# Fitting a minibinder to a sigma-70 region 4 protein

The surface that the binder covers is mostly helical, with aromatic side chains set among lysines and arginines. It belongs to an RNA polymerase sigma-70 region 4 domain-containing protein from Bacilli, and the binder is a helical miniprotein of 71 residues. Every structure and outcome here is a computed view of the interface, not a laboratory measurement.

Target sequence: MTPKNYLKQAYRLDNRIDKELLSLKELRVLAISTQTVSYEERISSPNKNTEAPFIRVLEKVYLLEGRINEQLDKFVNLKNQMQEAIDKLENIDLNIVLSYRYIHGMTWERIAEELNADVRTIYRWHTKALKLMQVPEKPIII

Starting binder: SSEKKEEALKAMEALEKLLEEAIGDGGDNIDDLIEAAMDIAMDLIDDVEDEEDQEELIDPLDKLIKKLRKR

Co-folded model of the target and the binder:
């Protein structure tokens, strides 16, 4: 696994976790709405199994919450491992470029602004940092 | 390797043209477009592999970003 592919995991994981949290919020709203509708439909319908679908929805919500918490833990552990690997770089500018990009998720232009550097300098620091960085022996893979 | 450098240059020129048209249409997402442009161009340069050829592509990268930022 290349240093670049190892580091890029954090960017995609951030986006995935945000999307799953949004989906979870939508499922909670649906579960609440389903409970309300199920109660009213049960009164006018002889089908006594209408509450079981609502309980199933709540079970799905709880399972999704558990999976999101597990992914969040993996994400935190990955970022900690990445920071330890980045900290082995002796050059502070190389460390900061990788940390800003892959730990903090900053855009290239924001990094250039924070470091008071131009695009050429950011590219050179990033490329040098990747060449010098060592992927951990047991990299966290998500 | 010289062939890969030429391919990277042509891809960066195509990227510039596409993004200039996108910026000209709206401009509301220029920060996102420049971020994408820099990311793609850095990957194109990395694919060249030869360090001397990569070095020759840094000025084209800088020129691309400056031109897109001009609006």
């Amino acid at each position: 696994m290349t240093p670049k592919n190892y580091l890029k995991q954090a960017y995609r994981l951030d986006n995935r976790i945000d999307k799953e949290l949004l989906s979870l919020k939508e499922l909670r709203v649906l579960a609440i709405s389903t409970q309300t509708v199920s109660y009213e439909e049960r009164i006018s319908s002889p089908n006594k199994n209408t509450e079981a679908p609502f309980i199933r929805v709540l079970e799905k919500v709880y399972l999704l919450e558990g999976r999101i918490n597990e992914q969040l833990d993996k994400f935190v552990n990955l970022k900690n491992q990445m920071q330890e690997a980045i900290d082995k770089l002796e050059n502070i500018d190389l460390n900061i470029v990788l940390s800003y990009r892959y730990i903090h998720g900053m855009t290239w232009e924001r990094i250039a602004e924070e470091l008071n550097a131009d695009v050429r300098t950011i590219y050179r620091w990033h490329t040098k940092a990747l060449k010098l960085m060592q992927v951990p022996e047991k990299p966290i893979i998500i | 390797s010289s062939e890969k450098k030429e391919e990277a240059l042509k891809a960066m020129e195509a990227l510039e043209k596409l993004l200039e048209e996108a910026i000209g249409d709206g401009g509301d997402n220029i920060d996102d477009l420049i971020e994408a442009a820099m990311d793609i161009a850095m990957d194109l340069i990395d694919d060249v592999e030869d360090e001397e050829d990569q070095e020759e592509l840094i000025d084209p990268l800088d020129k691309l970003i400056k031109k897109l930022r001009k609006r």

The binder lays its second and third helices against the target. Its Met38, Met42, Ile45, Ile58 and Leu61 cover the patch around target Trp108, Val119 and Tyr123, while its acidic side chains reach the surrounding positive charges. Each mutant is built on the best design so far, the reference, and judged against it.

## Serine in place of Glu35, alanine in place of Ile45, isoleucine in place of Leu61

Together these swaps have a negative predicted effect. In the reference, binder Glu35 forms a salt bridge with target Arg101, while binder Ile45 and Leu61 rest against target Tyr123. The mutant gives up a charge and alters that packing, but its placement is uncertain and no single swap can be blamed.

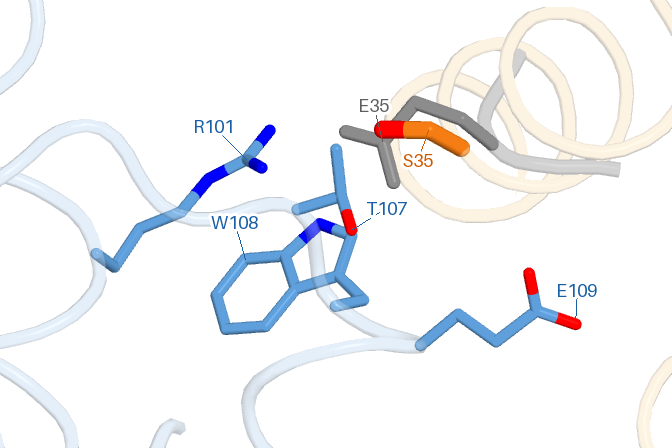
Serine (orange) in place of Glu35 (gray), with target Arg101, Thr107, Trp108 and Glu109 in blue. Here and below, any dashes link polar atoms that lie close in one sampled model; the text follows the consensus of the predictions, so the two can differ.

## Glutamine in place of Met38

The predicted effect is positive, and this mutant becomes the reference. Methionine lies against target Trp108 and Val119; glutamine keeps the tryptophan contact and hydrogen-bonds to target Glu109 and Tyr123. An amide seems to suit this partly polar spot. Other contacts shift too, and an unfavorable approach of binder Asp31 to target Glu109 disappears.

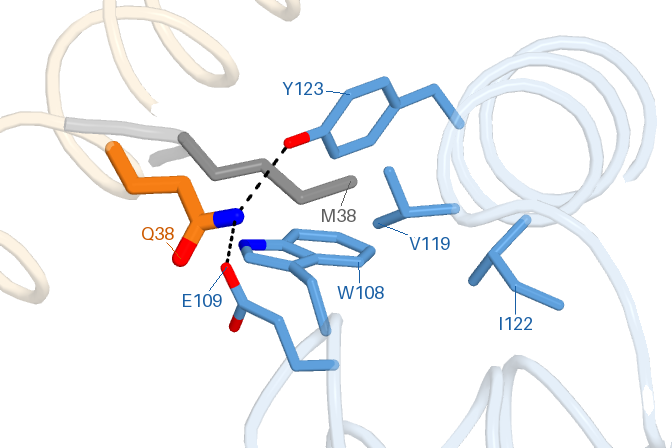
Glutamine in place of Met38, among target Trp108, Glu109, Val119 and Tyr123.

## Tryptophan in place of Asp43

This swap has a strongly negative predicted effect. The aspartate pairs with target Lys8, a salt bridge that a bulky, neutral indole cannot make. The mutant has no reliable placement, so lost charge and crowding both remain possible causes.

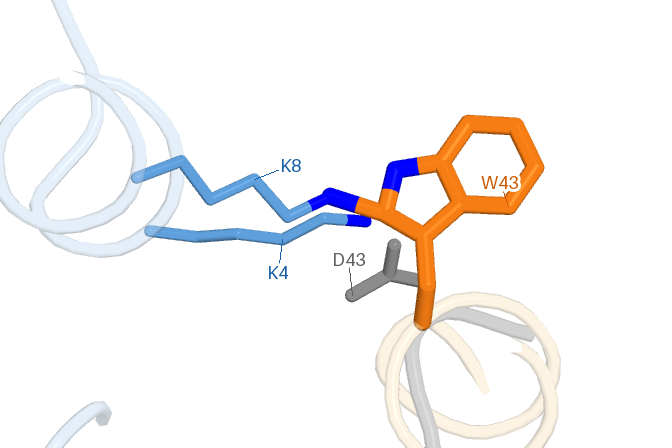
Tryptophan in place of Asp43, near target Lys4 and Lys8.

## Asparagine in place of Ile58

Here the predicted effect is negative. Isoleucine nestles against target Arg120, Tyr123 and Arg124, where the ring and the arginine stems offer a nonpolar surface. A small amide probably covers it poorly, though the mutant's own contacts are unresolved.

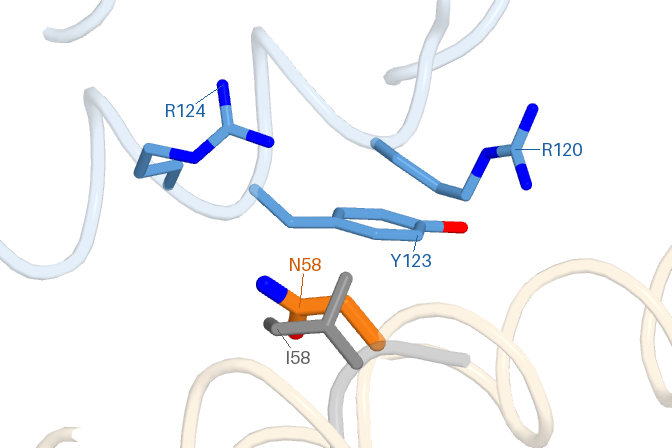
Asparagine in place of Ile58, with target Arg120, Tyr123 and Arg124.

## Serine in place of Asp62

For this mutant the predicted effect comes out negative. The aspartate both leans on target Arg120 and pairs with its charge. Serine is shorter and neutral, so the missing salt bridge is a likely cause, although the complex is too uncertain to confirm it.

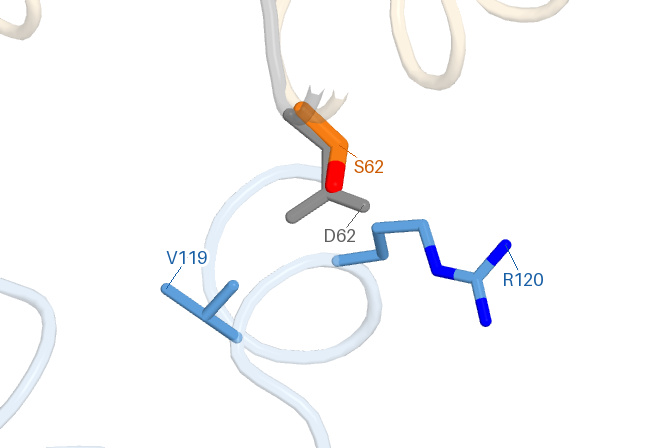
Serine in place of Asp62, beside target Val119 and Arg120.

## Leucine in place of Met42

The swap has a positive predicted effect and is carried forward. Leucine keeps methionine's contacts with target Trp108 and Tyr123 and lets go of His126. Its less flexible chain may fit the rings at a smaller entropic cost. Meanwhile binder Glu35 trades target Arg12 for Arg101 and Tyr11.

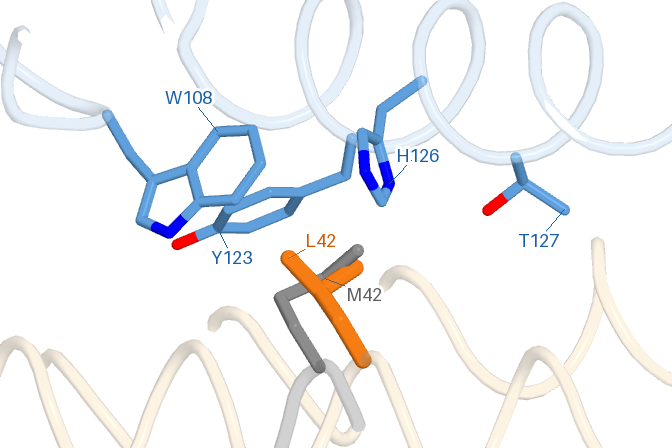
Leucine in place of Met42, with target Trp108, Tyr123 and His126.

## Histidine in place of Ile58

The predicted effect is strongly negative. A flat, polar ring replaces the branched hydrocarbon that touches target Arg120, Tyr123 and Arg124, and no dependable arrangement of the complex emerges. As with asparagine, poorer nonpolar packing is a plausible reason.

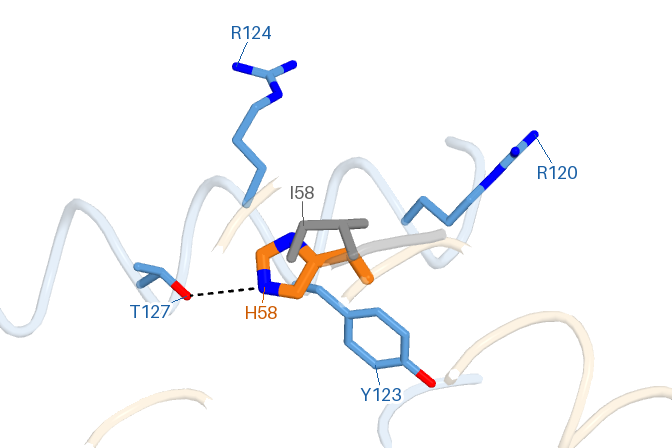
Histidine in place of Ile58, with target Arg120, Tyr123, Arg124 and Thr127.

## Arginine in place of Glu16

A large positive predicted effect makes this mutant the reference. The position lies in the binder's first helix, and neither side chain keeps any contact with the target, so the contacts do not explain the gain. Reversing a charge might ease repulsion within this very acidic binder, but that is conjecture.

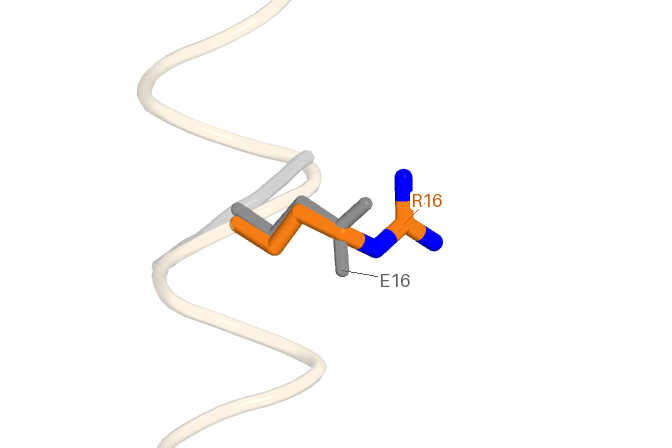
Arginine in place of Glu16, with no target residue close enough to draw.

## Aspartate in place of Glu35

Shortening this side chain has a negative predicted effect. Aspartate retains the salt bridge to target Arg101 and adds contacts with Thr107 and the backbone of Trp108. Elsewhere, however, binder Asp39, Asp47 and Glu49 lose polar links to target Trp108, Lys4 and Lys131, respectively, which may outweigh the gains.

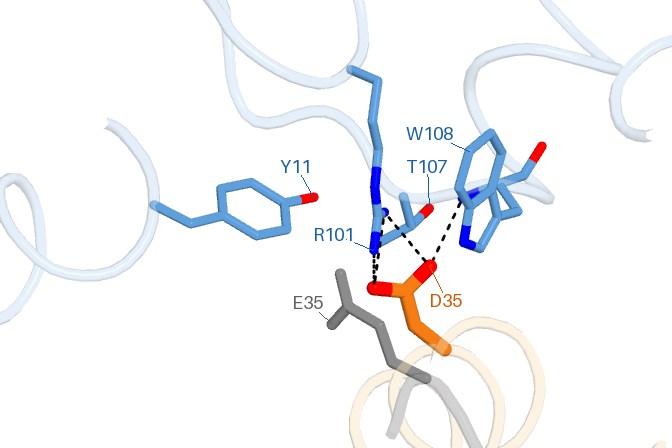
Aspartate in place of Glu35, near target Tyr11, Arg101, Thr107 and Trp108.

## Histidine in place of Ile58, with binder Arg16 present

On this reference too, the predicted effect is strongly negative. Isoleucine's fit against target Arg120, Tyr123 and Arg124 gives way to a complex that cannot be placed with confidence. The change in the first helix does not appear to make this site more tolerant.

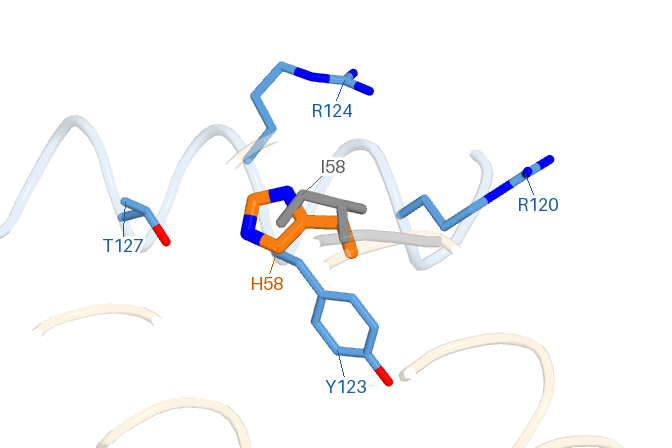
Histidine in place of Ile58, beside target Arg120, Tyr123 and Arg124.

## Glutamate in place of Asp47

The predicted effect is negative, and by a wide margin. Aspartate, at the end of the binder's second helix, pairs with target Lys4, whereas glutamate finds no lasting partner. The charge is the same, which suggests that this salt bridge depends on reach and geometry.

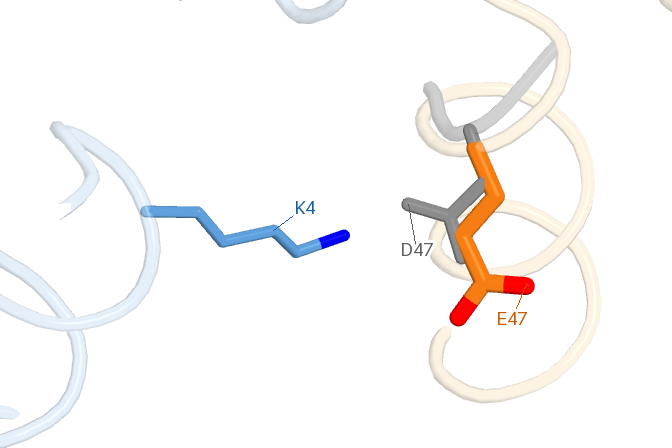
Glutamate in place of Asp47, with target Lys4.

## Asparagine in place of Lys63

This mutant shows a strongly negative predicted effect. The lysine has no consistent target contact and the mutant's placement is uncertain, so the interface offers no explanation. Asparagine is a poor helix former and might unsettle the binder's third helix.

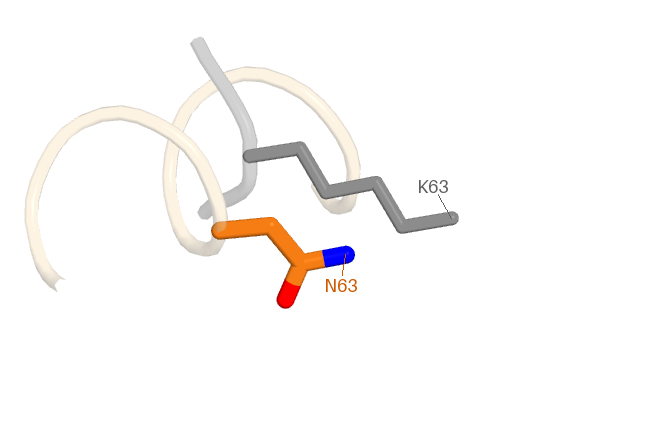
Asparagine in place of Lys63, with no target residue within drawing range.

## Arginine in place of Ala14, aspartate in place of Glu35, threonine in place of Asp39

The combined predicted effect is positive, and all three swaps enter the reference. Binder Arg14, like the alanine, has no regular target partner. Binder Asp35 keeps the bridge to target Arg101 and adds Thr107 and the Trp108 backbone. At binder position 39, threonine exchanges a salt bridge with target Arg101 for a hydrogen bond, keeps the bond to Trp108 and touches Tyr11.

Aspartate at 35 is unfavorable alone, so its companions apparently compensate for it or change its setting. Their shares cannot be separated.

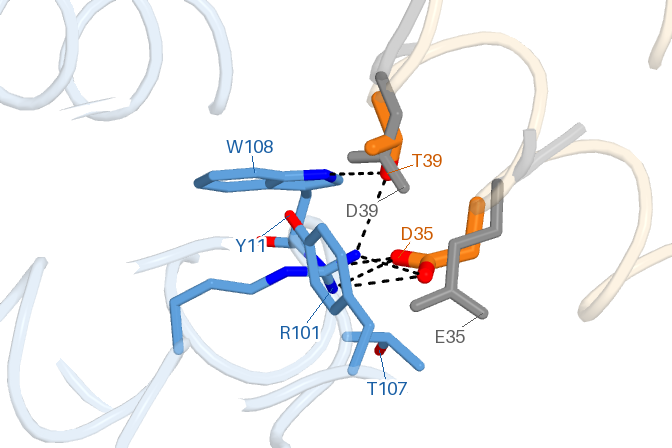
Aspartate in place of Glu35 and threonine in place of Asp39, with target Tyr11, Arg101, Thr107 and Trp108.

## Phenylalanine in place of Asp46

A large negative predicted effect follows. The aspartate lies against target Lys4 and Leu130 and forms a salt bridge with the lysine. Phenylalanine could in principle suit the leucine, but lost charge or added bulk probably costs more; its position cannot be modelled reliably.

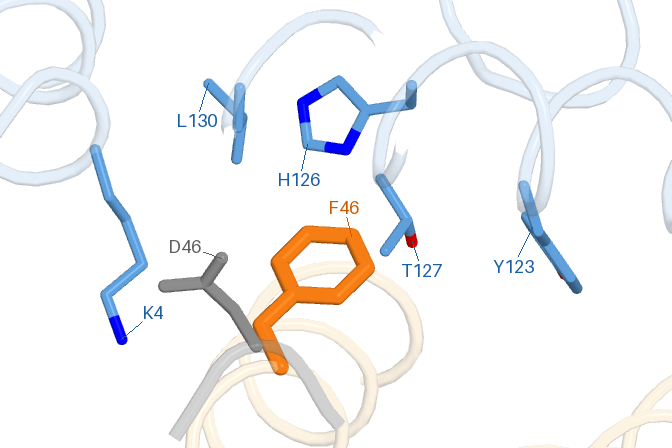
Phenylalanine in place of Asp46, among target Lys4, Tyr123, His126, Thr127 and Leu130.

## Histidine in place of Ile58, with binder Arg14, Asp35 and Thr39 present

Once again the predicted effect is strongly negative. This time the contacts can be read: histidine touches target Arg120 and Tyr123 but loses isoleucine's contact with Arg124. Binder Gln38, Thr39 and Asp46 also lose some packing, and new polar links elsewhere do not seem to make up for it.

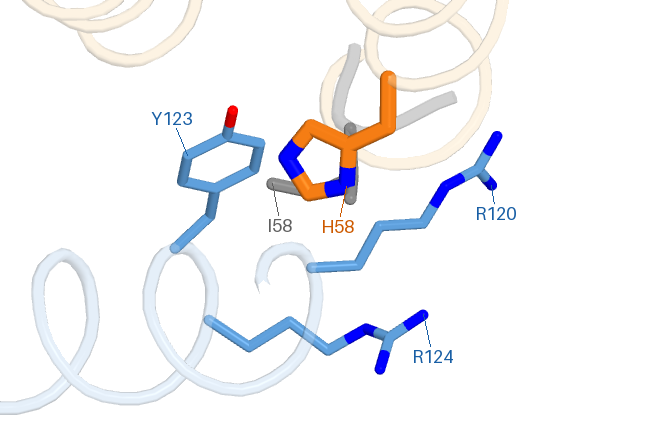
Histidine in place of Ile58, shown with target Arg120, Tyr123 and Arg124.

## Methionine in place of Ile34

The predicted effect is about neutral, and the reference keeps isoleucine. That side chain only grazes target Glu109, and methionine makes no persistent contact, so little seems to be at stake at this edge.

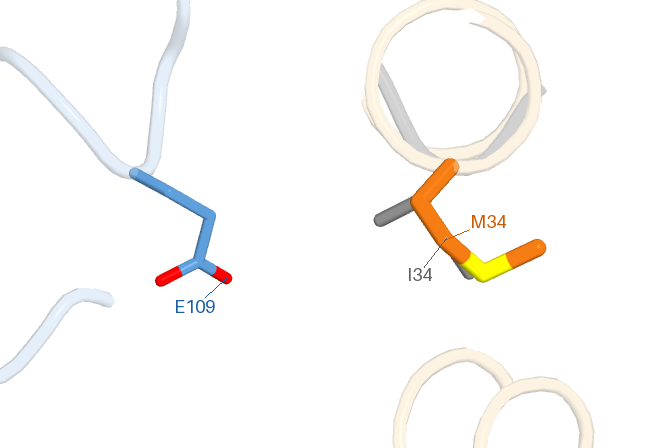
Methionine in place of Ile34, near target Glu109.

## Aspartate in place of Glu55

This swap's predicted effect is strongly negative. Glutamate lies along target Arg124 and pairs with it; aspartate bridges both Arg120 and Arg124 but loses the packing. Binder Asp46, Glu51 and Gln54 also stop packing against target Leu130, Lys131 and Thr127, respectively. The shorter acid may reach its partners only by shifting the binder.

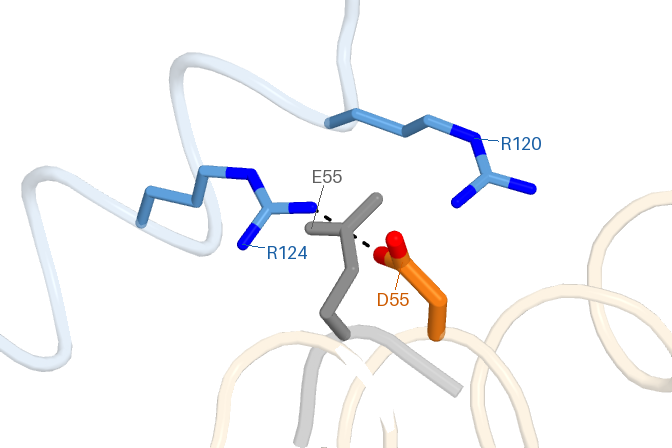
Aspartate in place of Glu55, with the old binder laid onto the new pose beside target Arg120 and Arg124.

## Alanine in place of Lys10

With an essentially neutral predicted effect, this swap is not kept. Neither side chain at this position in the binder's first helix holds a contact with the target, which fits the lack of change.

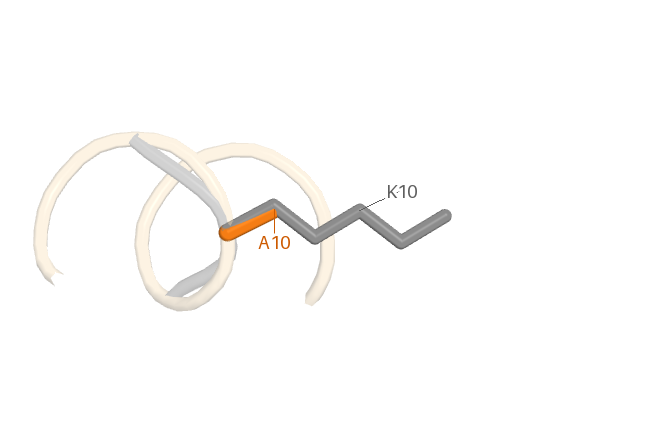
Alanine in place of Lys10, with no target residue near enough to show.

## The resulting design

The best design carries Arg14, Arg16, Asp35, Gln38, Thr39 and Leu42. It is predicted to be far better than the start, and its interface is modelled with confidence.

Final binder: SSEKKEEALKAMERLRKLLEEAIGDGGDNIDDLIDAAQTIALDLIDDVEDEEDQEELIDPLDKLIKKLRKR

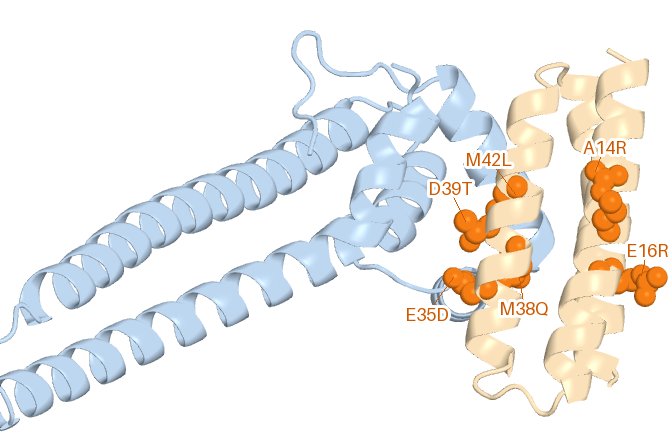
The whole final complex, with the target pale blue, the binder pale orange and the side chains that differ from the start as orange spheres.

## What this target wants from a binder

The predictions favor aliphatic side chains over target Trp108 and Tyr123, supplied by binder Leu42, Ile58 and Leu61, with a hydrogen-bonding glutamine at 38 beside them. Leucine outdoes methionine at 42, and both polar replacements tried at 58 fare worse.

Around that center they favor well-placed acids: binder Asp43 for target Lys8, Asp46 and Asp47 for target Lys4, Glu55 for target Arg124, and Asp62 for target Arg120. Binder Asp35 and Thr39 serve target Arg101 and Trp108, though they are supported only as a set with binder Arg14.

The predictions argue against aromatics at binder positions 43 and 46, serine at 62, and exchanging one acid for the other at 47 or 55. Away from the interface, they favor arginine at binder position 16 and keeping lysine at 63, for reasons the contacts do not reveal.